# Mutations in a minibinder against a phage tail protein

The target was a phage tail protein of bacterial origin, or possibly one domain of it, and the binder was a helical design of 65 residues.

Target sequence: MPDPIISFIHAIHLAATAVEVPSETNKMDGVTDAPVNYTADSVDIAYLGQDGGWKRSMTTSKSFQIPISGHHMPEDPTHVLLRDAFLNNETVWLLIVKDADAAPGSQGDRFPVKVTSYEEGRTSTDVVTFSATLSGQGAPSAL

Starting binder: SPPMTLEEWHEILAKNALDIAAELRKYPKEKREEAGVKIVKEIAGNYPEKEVRKIVKGIVAIANQ

Backbone model:
Amino acid sequence: MPDPIISFIHAIHLAATAVEVPSETNKMDGVTDAPVNYTADSVDIAYLGQDGGWKRSMTTSKSFQIPISGHHMPEDPTHVLLRDAFLNNETVWLLIVKDADAAPGSQGDRFPVKVTSYEEGRTSTDVVTFSATLSGQGAPSAL
Amino acid sequence: SPPMTLEEWHEILAKNALDIAAELRKYPKEKREEAGVKIVKEIAGNYPEKEVRKIVKGIVAIANQ
């Protein structure tokens, strides 16, 4: 089996506006996991007196969610922004940089999101953690 | 047609942010925010002042690089 390319941790940034680009000031440190889960919803359709009762379906919408988690850094502006976005029900933009050396438009994705759940916690070893659900607010765009 | 969502409004400005920042660099630093408010409203239309000021400060930060 050939060795796979080791998956690199993508750079994660959190911004209060869509105009911000990835920078040191909006880099979100402490993130250990931020998968993007895409879903397409559909409905079953059948025409009366057609198809002999065989099922058909049609896609109705697309959505995404990003469960984000890691170590809580309470003085980091991006962690403050995340918590405040939950409390104030405000849209924020998650930036996931997959290839910073690529041309603009091919470096990663910008995800407009609302924070629909937010949790701070402590492991059994007293490590402070955070987790949140980021629910998509329209389509992602390219960085 | 329905009014533009906040996210759509932000996306228009994100696509133009570098051009807006370049225009803002023609102004003294202390005037860039007020100039940015006018330019943002011209490009993407009006939005509540809080939101306009927030996105303009982001573009000014780009311009001040």

The site on the target comprised strand residues W93, R110 and P112 and the loops around A16–E20, E90–T91 and Q137–S141. The binder faced it with helices 1 and 3. Every structure and outcome described here was computed, and binding was never measured. Each candidate was compared with the parent sequence, meaning the best design up to that point, and its mutations were carried forward only if it did better.

## I59S

The predicted verdict on I59S was weaker binding. In the parent sequence, I59 of helix 3 lay against target V19, whereas the serine candidate could not be placed reliably on the target. A small hydroxyl side chain probably made a poor cover for the nonpolar valine.

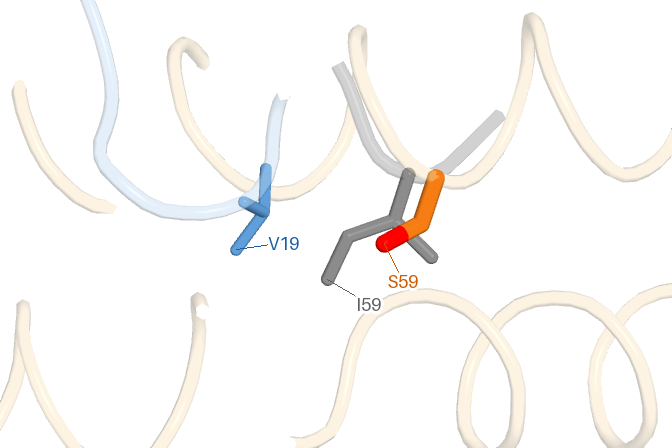
I59S beside target V19, overlaid on the parent pose, with the old side chain gray, the new one orange and the target blue. Each close-up shows one of several predicted models, with close polar atoms joined by dashes; some don't hold up in repeat predictions, and the text doesn't count them.

## L13V/G58A

L13V/G58A appeared highly beneficial to predicted binding. Binder position 13, in helix 1, only grazed target V19 as either leucine or valine. In helix 3, G58 had also skimmed V19, but alanine rested against target T17. Its methyl group may have filled a gap while steadying the helix, although the two mutations were not separated. Both were carried forward.

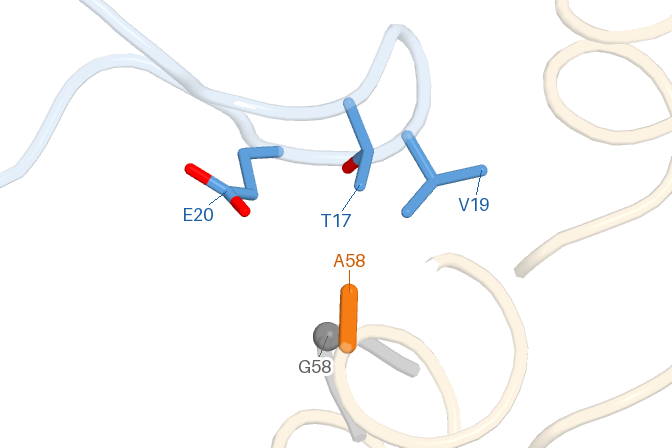
G58A with target T17, V19 and E20.

## E11Y/K54M

With E11Y/K54M, the expected result was a large loss of binding. Binder E11, in helix 1, had formed a salt bridge with target R110 and a hydrogen bond to target S141, while K54 of helix 3 leaned on target T17. The candidate had no dependable pose. Both mutations removed a charge, and either could have been responsible.

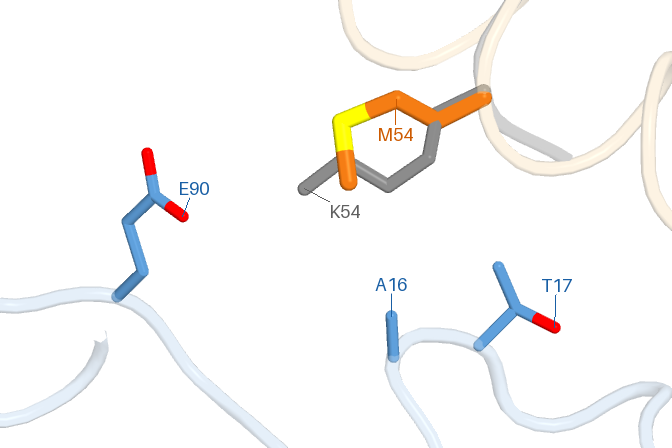
K54M overlaid on the parent pose, with target A16, T17 and E90.

## W9Y/N46G

Under W9Y/N46G, modelled target engagement fell far below that of the parent sequence. Neither W9 in helix 1 nor N46 in a binder loop had touched the target consistently, yet the docking became uncertain. The contacts did not explain this; a disturbance of the binder's own fold was one possibility.

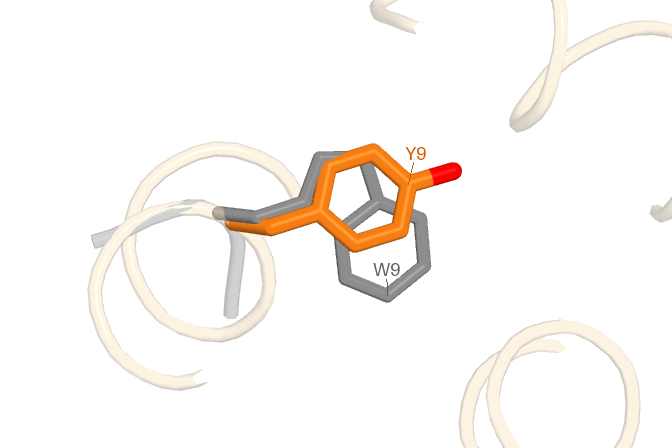
W9Y, with no target residue near enough to be drawn.

## K54P

For K54P, the computed verdict was much worse binding. The binder's lysine had lain against target T17, and with proline no convincing complex emerged. Proline lacks the backbone amide hydrogen that a helix uses, so it may have distorted helix 3 as well as removing that contact.

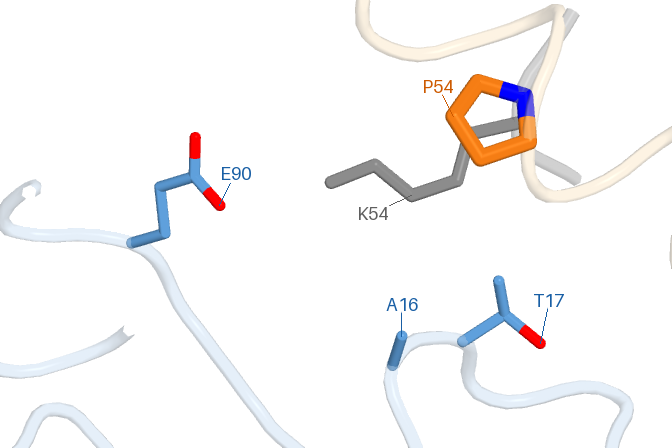
K54P overlaid on the parent pose, with target A16, T17 and E90.

## W9L/A58E

W9L/A58E appeared severely detrimental to predicted binding. Binder W9 had no lasting partner on the target, while A58 had sat against target T17. The candidate's placement was unresolved. Glutamate may have brought too much bulk and charge to a close approach, though losing the tryptophan could also have weakened the fold.

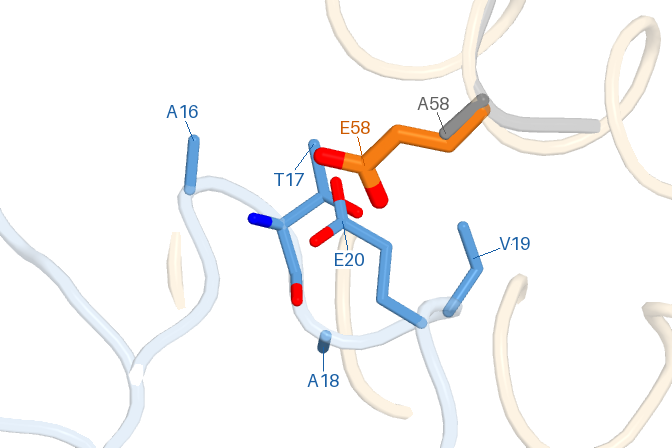
A58E overlaid on the parent pose, with target residues A16 through E20.

## E7N/K50R

When the binder took on E7N/K50R, the predicted result was an improvement. In helix 1, E7 had hydrogen-bonded to target T91 and touched T91, P112 and Q137. Asparagine kept the P112 contact and hydrogen-bonded instead to target W93 and the backbone of A139, plausibly because its amide can both donate and accept. In helix 3, arginine preserved the lysine's salt bridge to target E90.

Elsewhere, binder E51 came near the similarly charged target E90, and binder A58 left target T17. The gain could not be assigned to either mutation alone, and both entered the parent sequence.

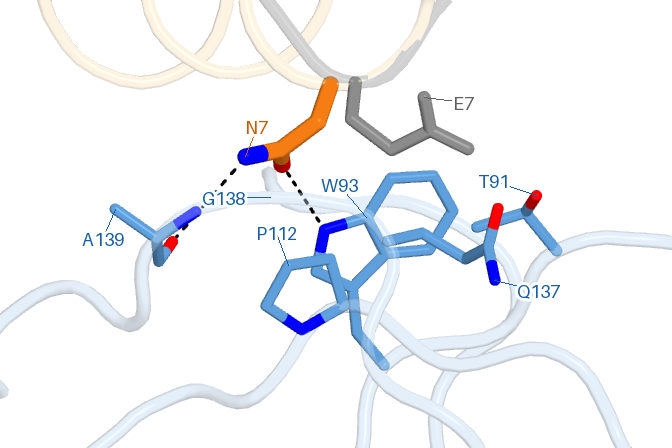
E7N with target T91, W93, P112, Q137 and A139.

## E11K/R50K

The effect of E11K/R50K was a steep drop in modelled engagement. Binder E11 had paired with target R110 and S141, and binder R50 with target E90, but the candidate found no trustworthy orientation. Lysine at position 50 had bridged to E90 in earlier designs, so the likelier cause was E11K, which put a positive charge opposite R110.

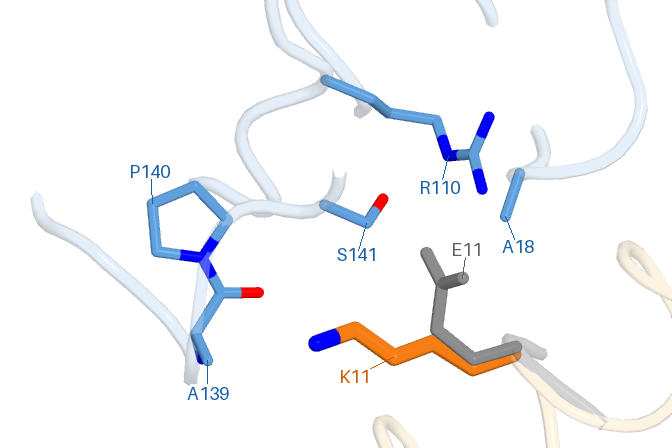
E11K overlaid on the parent pose, with target A18, R110 and S141.

## V13Y/A14L

The verdict on V13Y/A14L was far poorer predicted binding. In helix 1, V13 had brushed target V19, and A14 had nestled against target A18 and V19. With both side chains enlarged, the model could not settle on a complex. Crowding against this target loop was a reasonable explanation, with either mutation potentially at fault.

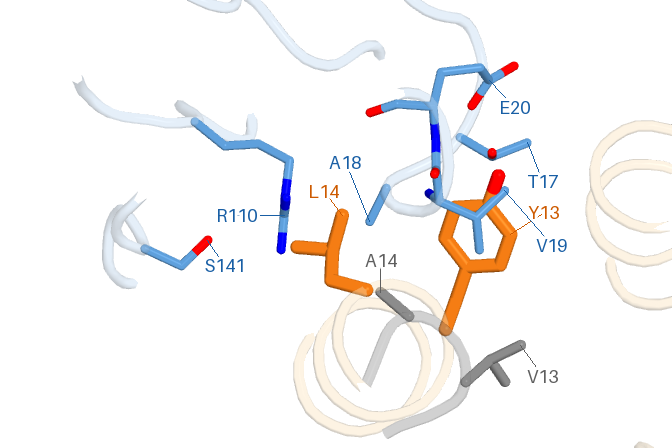
V13Y/A14L overlaid on the parent pose, with target T17 through E20, R110 and S141.

## V13A

V13A appeared strongly detrimental to computed binding. Alanine, like valine, made only glancing contact with target V19, so the local contacts did not account for the loss. Farther away, binder N7 lost its hydrogen bond to target W93, and binder E51 moved away from target E90. The valine may have helped to position helix 1.

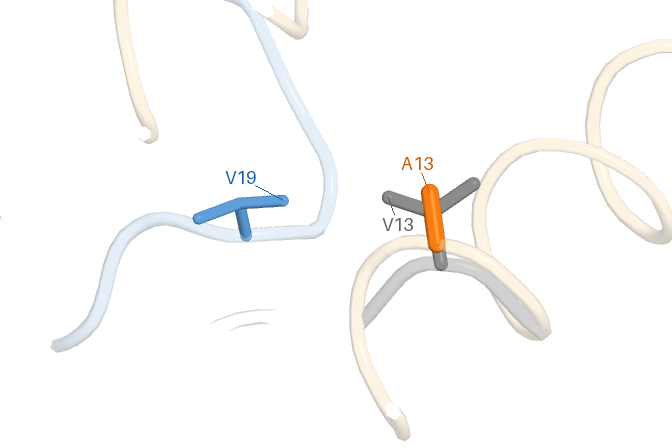
V13A beside target V19.

## E11D/A58G

Introducing E11D/A58G led to a large predicted loss of binding. Binder E11 had reached target R110 and S141, while A58 lightly touched target T17, V19 and E20. No reliable arrangement remained. Aspartate kept the charge but may have been too short, and glycine may have loosened helix 3; these effects could not be told apart.

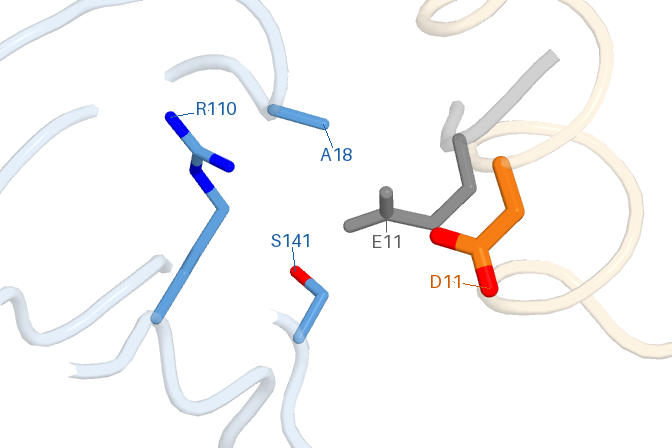
E11D with target A18, R110 and S141.

## A17P

Relative to the parent sequence, A17P greatly reduced modelled engagement. Binder position 17 touched target V19 both before and after, and binder A58 even regained its contact with target T17. The contacts thus offered no explanation, though proline could have strained helix 1.

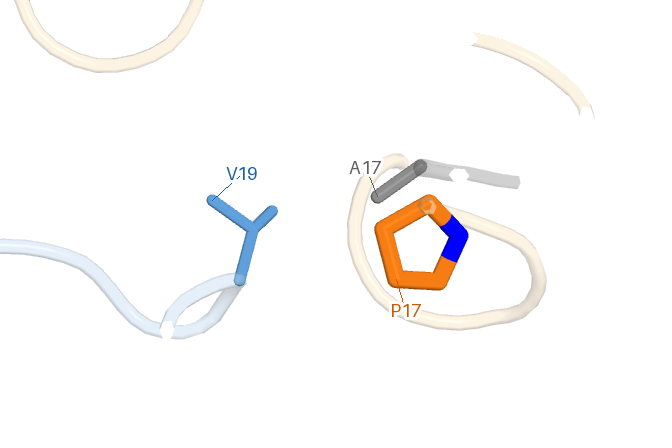
A17P beside target V19.

## E11R/A17V

The computed verdict on E11R/A17V was much weaker binding. Binder E11 had engaged target R110 and S141, and binder A17 had met target V19, but this candidate could not be docked with confidence. Arginine probably repelled R110, and the branched valine, less suited to a helix than alanine, may have added to the cost.

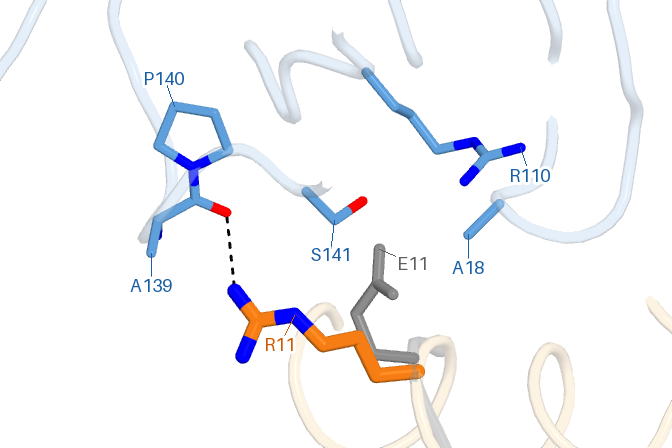
E11R with target A18, R110 and S141.

## I59M

I59M appeared beneficial to predicted binding. Methionine lay against target V19 as isoleucine had, but its surroundings shifted. Binder V13 and I62 now closed on V19, binder A58 settled against target T17, and binder A17 lost its contact with V19. The flexible, unbranched side chain may have let both helices fit more closely around the valine. The mutation was carried forward.

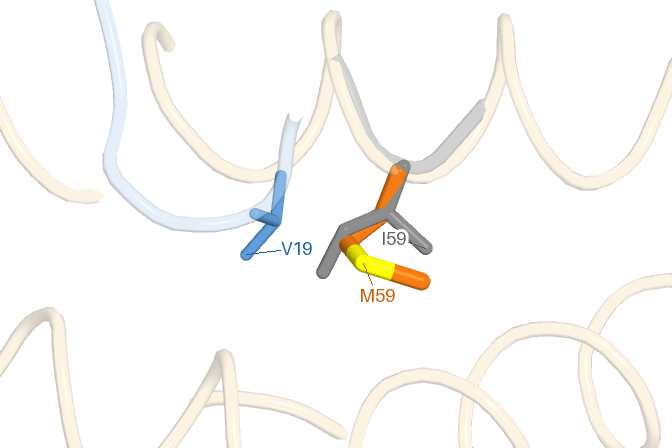
I59M beside target V19.

## N7L/A58V

With N7L/A58V, the expected result was a severe loss of binding. Leucine touched target W93 and P112 but could not reproduce the asparagine's hydrogen bond to W93. Binder position 58 exchanged target T17 for V19 while staying against E20. Binder E11 lost both its links to target R110 and S141, and binder E51 drew away from target E90. The larger side chains may have shifted the binder, trading polar bonds for less useful packing.

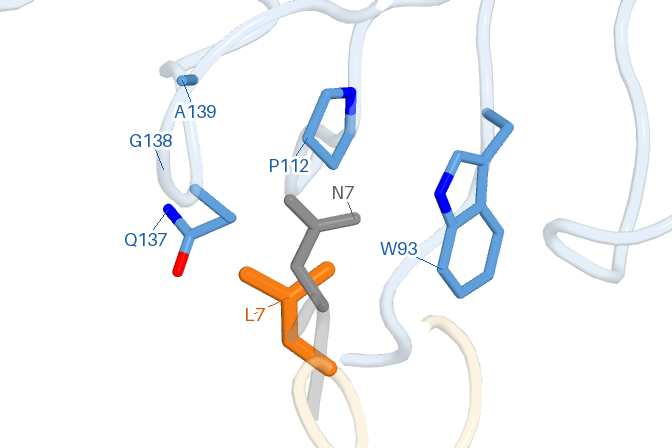
N7L with target W93, P112 and Q137 through A139.

## N7M

N7M left modelled engagement far below that of the parent sequence. Methionine kept the contact with target P112 and reached Q137, but gave up the hydrogen bond to W93. Binder E11 again parted from target R110 and S141, and binder A14 from target V19. This single mutation suggested that a hydrogen-bonding residue at position 7 helped to align the rest of helix 1.

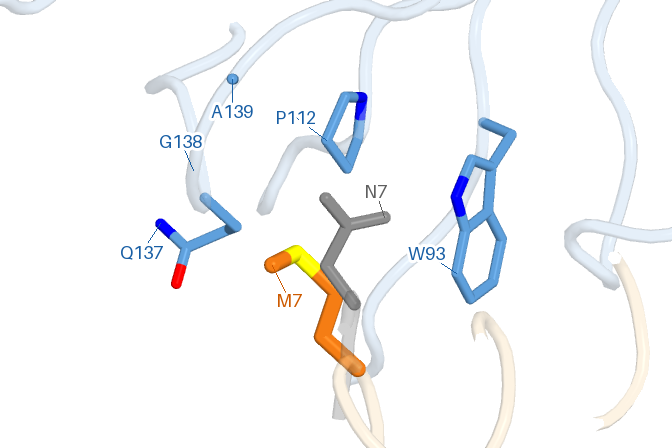
N7M with target W93, P112 and Q137 through A139.

## The design carrying E7N/L13V/K50R/G58A/I59M

The best design overall was the I59M candidate, which carried E7N/L13V/K50R/G58A/I59M. It was predicted to bind far better than the starting binder, and its interface was modelled with confidence.

Final binder: SPPMTLNEWHEIVAKNALDIAAELRKYPKEKREEAGVKIVKEIAGNYPEREVRKIVKAMVAIANQ

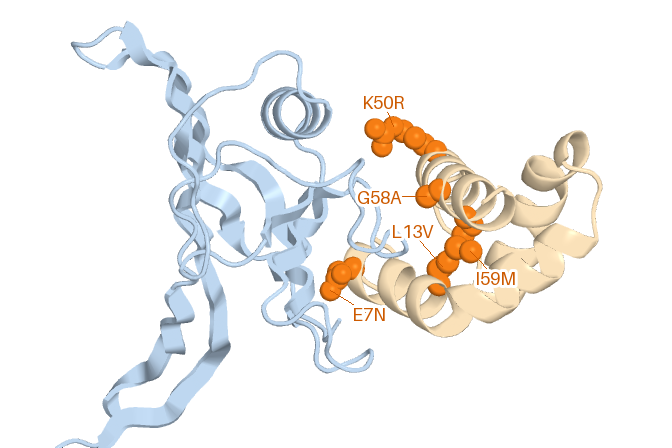
The whole final complex, with the target pale blue, the binder pale orange and the side chains that differ from the start as orange spheres.

## What the predictions favored

The predictions favored a close nonpolar fit around target T17–V19, supplied by binder V13, A14, I55, A58, M59 and I62. Position 59 did best with methionine and worst with serine, and position 13 preferred valine to alanine. Alanine seemed to suit positions 14 and 58, although neither was changed in isolation.

Polar contacts bordered this patch. Binder N7 hydrogen-bonded to target W93, and binder E11 engaged target R110 and S141. Every candidate that replaced E11 fared far worse, though each carried a second mutation. Binder H10, never varied, lay against target T17, A18 and W93 and hydrogen-bonded to the A18 backbone. The positive binder residues R50 and K54 paired with target E90.

The predictions argued against nonpolar replacements at binder position 7, loss of the glutamate at 11, added bulk at 13 and 14 together, and proline in either contacting helix. Both candidates that replaced binder W9 also did poorly, each alongside another mutation, so even residues without a steady target contact called for caution.